# Mutational analysis of a minibinder designed against ribosomal protein bS20

Target, the small ribosomal subunit protein bS20 from unclassified Candidatus Saccharibacteria: MPNIKSAQKRMRQNTSRYRENLSAKRAMRQAIKDSYDAIATGQQQQAREHAKTAQKAIDKAVKKGVIKKNTAARKKSRLNRQLEQAFASTTKTKSTSGGSQKQTSGSKEREAGSKK

Starting design, an 80-residue minibinder: DEEDDEEINRILRLITPSIREVLEATGGNVDFAIFDMEEVFDEVFGNDGDDLADDLVELVAKGASFEELRKAFIDFLAAD

The site on the target was largely helical and rich in basic residues, including Lys25, Arg29, Arg74, Lys75, Arg78 and Arg81. It also offered nonpolar surface at Ile32 and Tyr36, and near the N-terminus at Pro2, Ile4 and Met11. The starting binder met the basic residues with carboxylates from its helices 2 and 3, laid Phe32 and Phe35 against the region around Tyr36, and contacted the target's N-terminal segment mainly through helices 1 and 4.

All structures and changes in binding described here were computed, and none was checked by experiment. Each variant was built on and compared with the best design so far, called the reference, which was initially the starting design.

## 1. D31E, D54E and L77M

The combination of D31E, D54E and L77M reduced predicted binding. In the reference, binder Asp31 formed a salt bridge with target Arg81 and a hydrogen bond with Gln82. Binder Asp54 paired with target Arg74 and Arg78, and Leu77 rested on target Pro2 and Ile4. The variant could not be placed reliably on the target, so its contacts were unknown. Both glutamates preserved the charge, which suggested that side-chain length might matter, although the methionine could also have been responsible.

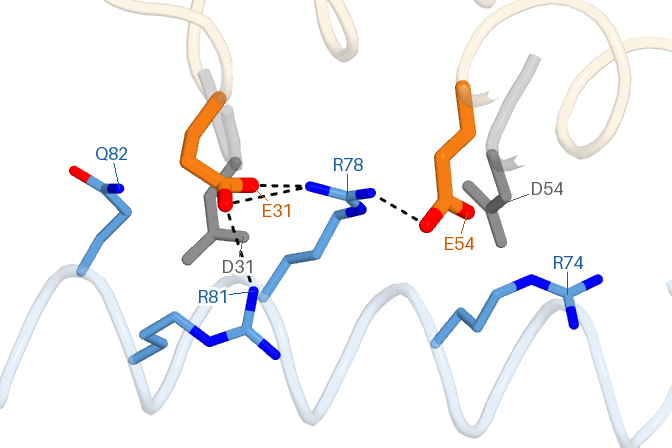
Binder mutations D31E and D54E beside target Arg74, Arg78, Arg81 and Gln82, with old side chains in gray, new ones in orange and target residues in blue. Only one of the repeated predictions is pictured each time, with dashes for its possible hydrogen bonds; the text counts only contacts that most of the models share.

## 2. V30P

With V30P, in helix 2, the modelled interface deteriorated. Neither valine nor proline made a stable contact with the target, but elsewhere binder Ile11 left target Ile4 and binder Asp51 lost its salt bridge with target Arg74. Proline restricts the backbone, and it may have altered the start of the helix that presented Asp31, Phe32 and Phe35.

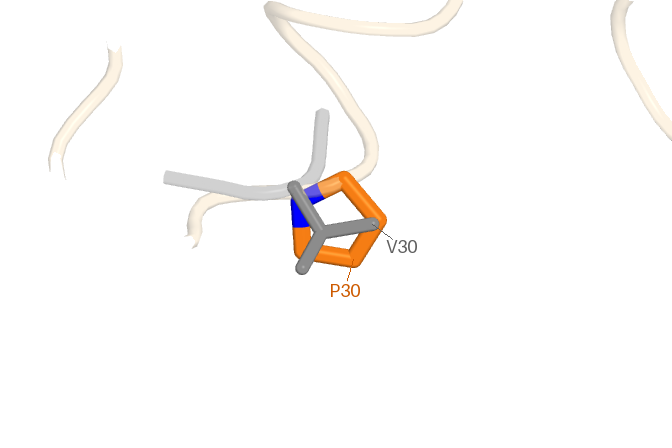
Binder mutation V30P, with no target residue near enough to be drawn.

## 3. I74V

Predicted binding was essentially unchanged by I74V. Binder Ile74, in helix 4, had packed against target Pro2, whereas the shorter valine only grazed Met1. This contact at the tip of the target chain apparently contributed little. The reference kept its isoleucine.

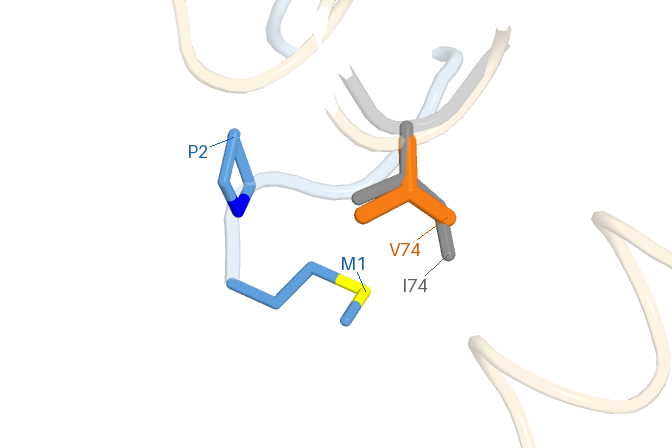
Binder mutation I74V near target Met1 and Pro2.

## 4. D48P

Introducing D48P into helix 3 left predicted binding about the same. The salt bridge from binder Asp48 to target Lys68 disappeared, and the proline found no lasting partner. Binder Asn47 gained a hydrogen bond to target Lys25, while binder Ile11 lost contact with target Ile4. These gains and losses may have offset one another, and the reference was retained.

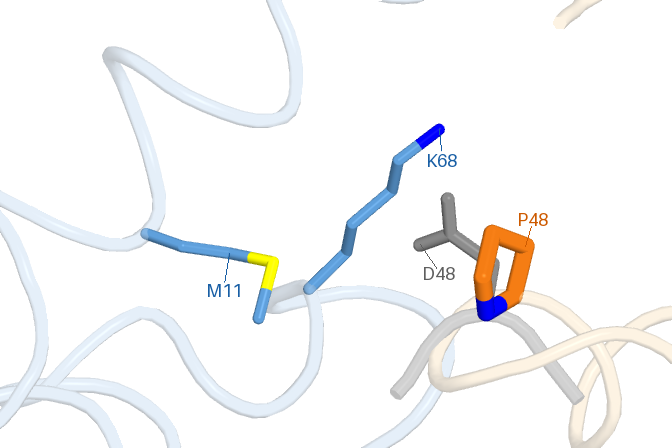
Binder mutation D48P with target Met11 and Lys68.

## 5. E7N

The mutation E7N had no appreciable effect on the modelled interface. Binder Glu7, in helix 1, had lain against target Ile4, and the shorter asparagine did not maintain this contact. A glutamate can offer an isoleucine little beyond its methylene groups, which may explain why the loss was tolerated. The mutation was not adopted.

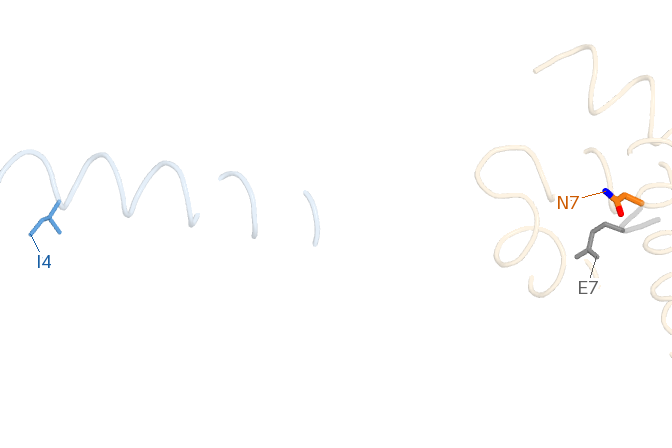
Binder mutation E7N beside target Ile4.

## 6. N9D

For N9D, also in helix 1, predicted binding was unchanged. Neither the asparagine nor the aspartate engaged the target consistently. An extra negative charge might be expected to help against so basic a protein, but here it had no partner, and the reference stood.

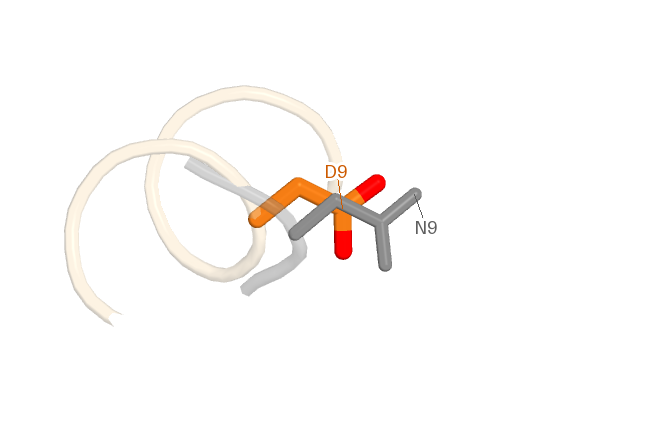
Binder mutation N9D, shown without target residues because none lies close enough.

## 7. F32V, I34A and D80N

Together, F32V, I34A and D80N left predicted binding close to that of the reference. In helix 2, Val32 kept the contact with target Tyr36 but lost the one that phenylalanine had made with Gln82. Ala34 only brushed target Arg78, against which isoleucine had packed. At the binder's C-terminus, where Asp80 had been unengaged, Asn80 formed a backbone hydrogen bond with target Arg10. Bulk at positions 32 and 34 seemed dispensable, unless the new bond masked a cost. None of these mutations was kept.

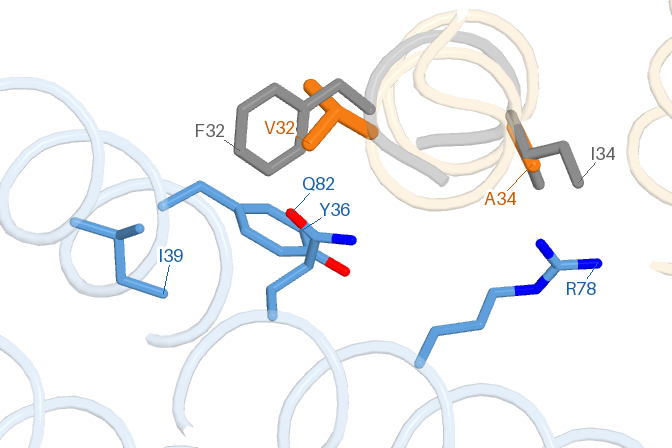
Binder mutations F32V and I34A with target Tyr36, Ile39, Arg78 and Gln82.

## 8. F32V and D48E

Pairing F32V with D48E was likewise neutral for predicted binding. Binder Val32 again retained target Tyr36 and gave up Gln82. Glu48 preserved the salt bridge that aspartate had made with target Lys68, although binder Asp50 lost its pairing with target Lys25. The result supported the inference that a smaller nonpolar residue sufficed at position 32. The reference remained as it was.

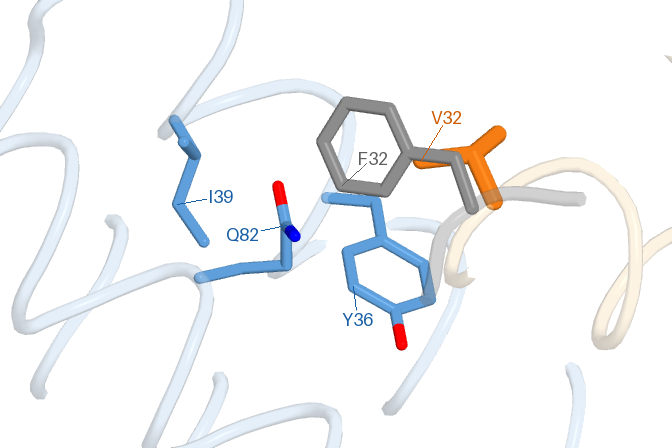
Binder mutation F32V with target Tyr36, Ile39 and Gln82.

## 9. I34Y and D54Y

Predicted binding was weaker with I34Y and D54Y, and the pair was discarded. Binder Ile34 and Asp54 had both contacted target Arg78, with Asp54 also pairing with Arg74. No dependable binding pose emerged for the variant. Two aromatic rings may have crowded these arginines, but that possibility could not be separated from the loss of charge, nor one tyrosine from the other.

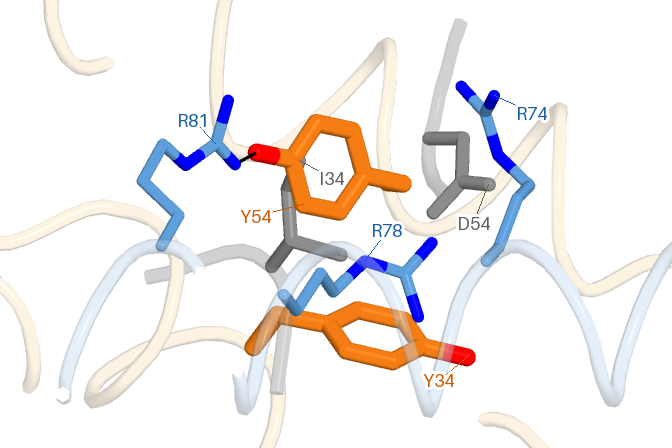
Binder mutations I34Y and D54Y near target Arg74, Arg78 and Arg81.

## 10. D31N and I34M

The mutations D31N and I34M were together expected to hurt binding, and were not kept. The position of the binder was again too uncertain for contacts to be assigned. Asparagine lacks the charge that binder Asp31 had offered target Arg81, and methionine is longer and more flexible than the isoleucine that had lain on target Arg78. Both variants altered at Asp31 fared poorly, consistent with a preference for a short carboxylate, although each carried other mutations.

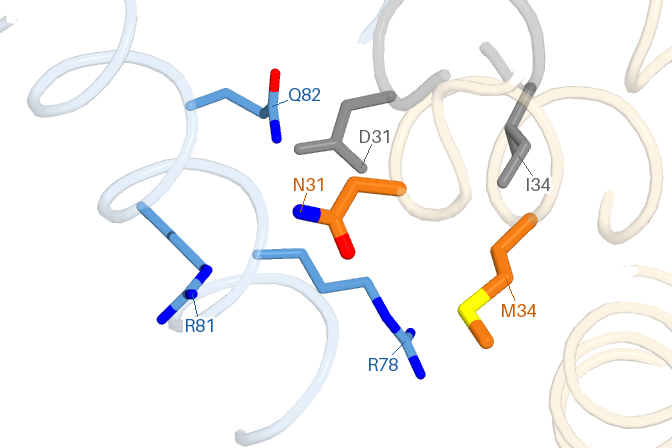
Binder mutations D31N and I34M near target Arg78, Arg81 and Gln82.

## 11. D42S and E58D

With D42S and E58D, predicted binding improved, and this variant became the reference. In helix 2, serine gave up the salt bridge between binder Asp42 and target Lys25, remaining only in marginal contact with the lysine. In helix 3, Asp58 formed a salt bridge with target Arg78, whereas Glu58 had had no regular partner. Binder Ile11 also lost contact with target Ile4. The new ion pair may have been worth more than the old one, but the two mutations were not examined separately.

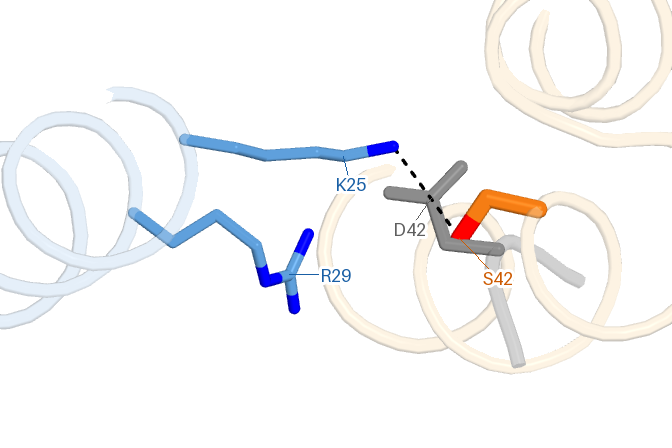
Binder mutation D42S beside target Lys25 and Arg29.

## 12. F32V and F35L

The modelled interface deteriorated when F32V was combined with F35L, so neither was adopted. Binder Val32 held target Tyr36 and lost Gln82, as before. Leu35 still packed against target Arg29, Ile32, Lys33 and Tyr36, but lacked the backbone hydrogen bond with Arg29 seen for Phe35. Since F32V had been tolerated in two variants of the starting design, F35L was the likelier cause. Leucine probably covered this patch less fully than a flat aromatic ring.

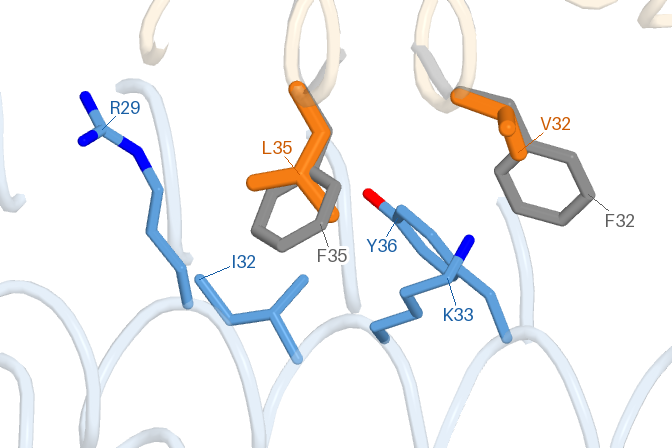
Binder mutations F32V and F35L with target Arg29, Ile32, Lys33 and Tyr36, the old binder being laid onto the new pose.

## 13. I11T, D54A and K71R

The variant carrying I11T, D54A and K71R had stronger predicted binding and replaced the reference. Positions 11 and 71, in helices 1 and 4, made no persistent target contact before or after mutation. Binder Ala54 gave up the salt bridges with target Arg74 and Arg78 and only skimmed these residues. Around it, binder Glu38 took up a salt bridge with Arg78 as Asp31 lost one, while binder Asp50 and Asp51 packed against target Lys75 and Thr71, respectively.

A small residue at position 54 may have let the neighbouring acids settle against the target. This would fit the poorer results with glutamate and tyrosine there, although no variant isolated the position.

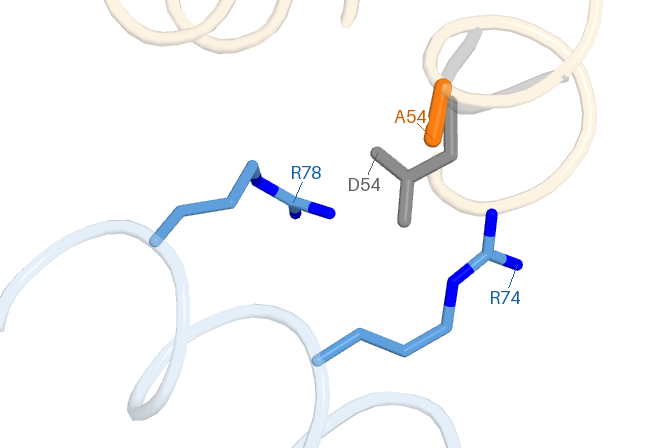
Binder mutation D54A beside target Arg74 and Arg78.

## 14. V40P

Placing proline in helix 2 through V40P left predicted binding about level with the reference. Neither residue had a steady partner on the target, and the only gain was a contact between binder Ile74 and target Met1. Proline often disrupts helices, and the contacts did not explain why it was tolerated here. Valine was retained.

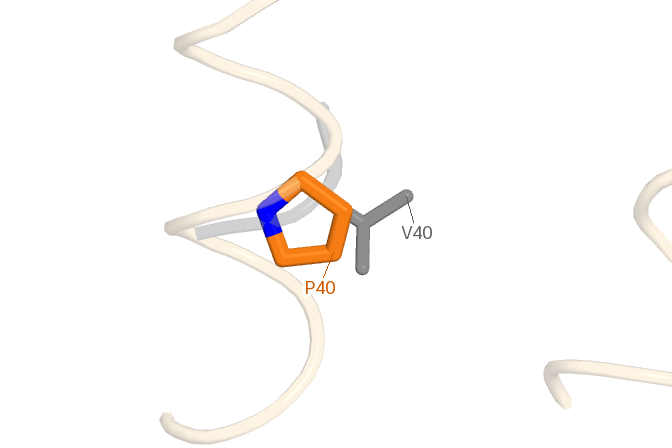
Binder mutation V40P, with the old binder laid onto the new pose and no target residue close enough to be drawn.

## 15. F35V

On its own, F35V greatly reduced predicted binding and was rejected. Binder Val35 still touched target Ile32, Lys33 and Tyr36, but lost both the packing and the backbone hydrogen bond with Arg29. Binder Glu39 also lost its salt bridge with that arginine. New salt bridges joined binder Asp36, Asp50 and Asp80 to target Lys33, Arg29 and Arg10, respectively, yet did not compensate. Taken with the leucine variant, this suggested that Phe35 was an anchor whose ring spanned the surface from Arg29 to Tyr36.

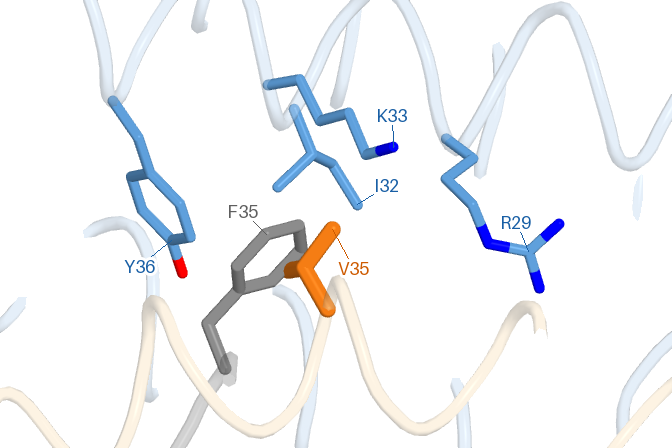
Binder mutation F35V with target Arg29, Ile32, Lys33 and Tyr36.

## 16. F32Y, F35M and D55S

Predicted binding was far weaker with F32Y, F35M and D55S, and the reference was kept. The binder adopted a different pose. Its residue 32 moved from target Tyr36, Ile39 and Gln82 to Lys75 and Arg78, and Met35 lay on target Arg74, away from the patch that Phe35 had occupied. In helix 3, Ser55 lost the salt bridge between Asp55 and target Arg74. Removal of the Phe35 anchor was a plausible cause, but the added hydroxyl and the lost charge could also have contributed.

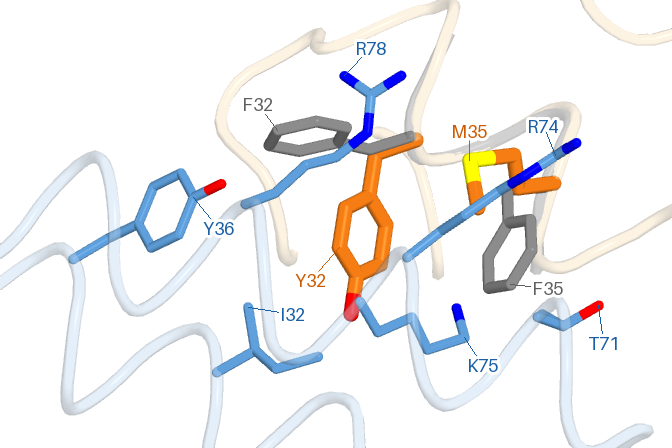
Binder mutations F32Y and F35M with target Ile32, Tyr36, Thr71, Arg74, Lys75 and Arg78, the old binder being laid onto the new pose.

## 17. D48P

Made on the current reference, D48P improved predicted binding and was carried forward. The salt bridge with target Lys68 was lost as in variant 4, but this time binder Pro48 packed against target Met11, a suitable partner for its nonpolar ring. Binder Val44 also gained a backbone hydrogen bond with target Gln8. The mutations accepted in the meantime may have positioned the start of helix 3 so that the proline could reach the methionine.

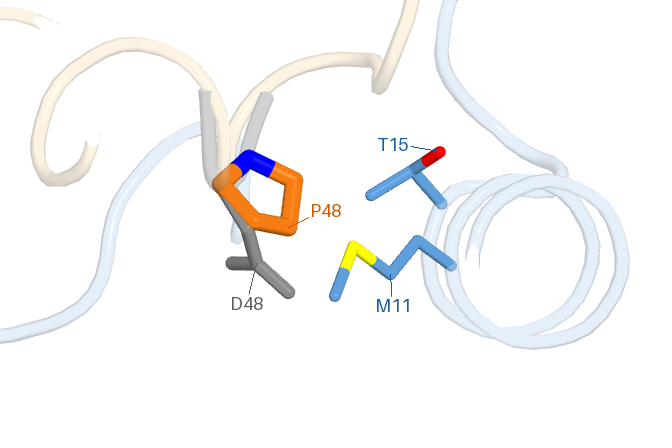
Binder mutation D48P with target Met11 and Thr15, the old binder being laid onto the new pose.

## 18. E2D, I8V and V30P

With E2D, I8V and V30P, the modelled interface deteriorated sharply, and the variant was set aside. Binder positions 2 and 30 had no stable target contact in either form, and Val8 packed on target Ile4 as isoleucine had. The pose nevertheless shifted. Binder Val44 and Asn47 lost their hydrogen bonds with target Gln8 and the Val66 backbone, respectively, and binder Leu77 left target Ala7. Having been unfavourable alone, V30P was the leading suspect, although the helix 1 mutations may have added to the effect.

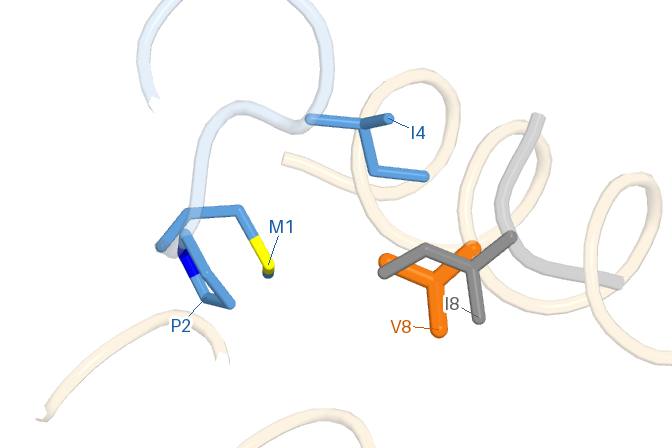
Binder mutation I8V near target Met1, Pro2 and Ile4.

## The final design and the preferences of the target

The best design was variant 17, which carried I11T, D42S, D48P, D54A, E58D and K71R. Its interface was modelled with confidence, and its predicted binding was far stronger than that of the starting design.

Final design: DEEDDEEINRTLRLITPSIREVLEATGGNVDFAIFDMEEVFSEVFGNPGDDLAADLVDLVAKGASFEELRRAFIDFLAAD

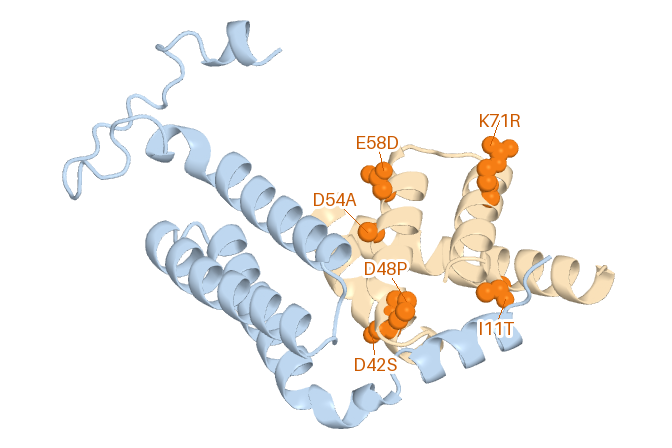
The whole final complex, with the target in pale blue, the binder in pale orange and the side chains that differ from the starting design as orange spheres.

The predictions most clearly favoured phenylalanine at binder position 35, against target Arg29, Ile32, Lys33 and Tyr36. Beside it, position 32 accepted either phenylalanine or valine against Tyr36. Carboxylates surrounded this core. Binder Asp31 paired with target Arg81, Glu38 with Arg29, Lys75 and Arg78, Glu39 with Arg29, Asp50 with Lys75, and Asp51 and Asp55 with Arg74. More salt bridges were not always better, since the favoured design had serine at 42 and alanine at 54, and Asp58 did not retain its ion pair in the final model.

The target's N-terminal segment was met mainly by nonpolar side chains, with binder Ile8, Phe45, Phe73 and Leu77 on target Ile4, and Phe45, Pro48 and Phe76 on target Met11. The benefit of Pro48 appeared only in the presence of the other accepted mutations.

The predictions argued against replacing Phe35 with an aliphatic residue and against proline at position 30. Less conclusively, because the mutations came in groups, they also disfavoured changing Asp31 or enlarging residues 34 and 54 beside target Arg78.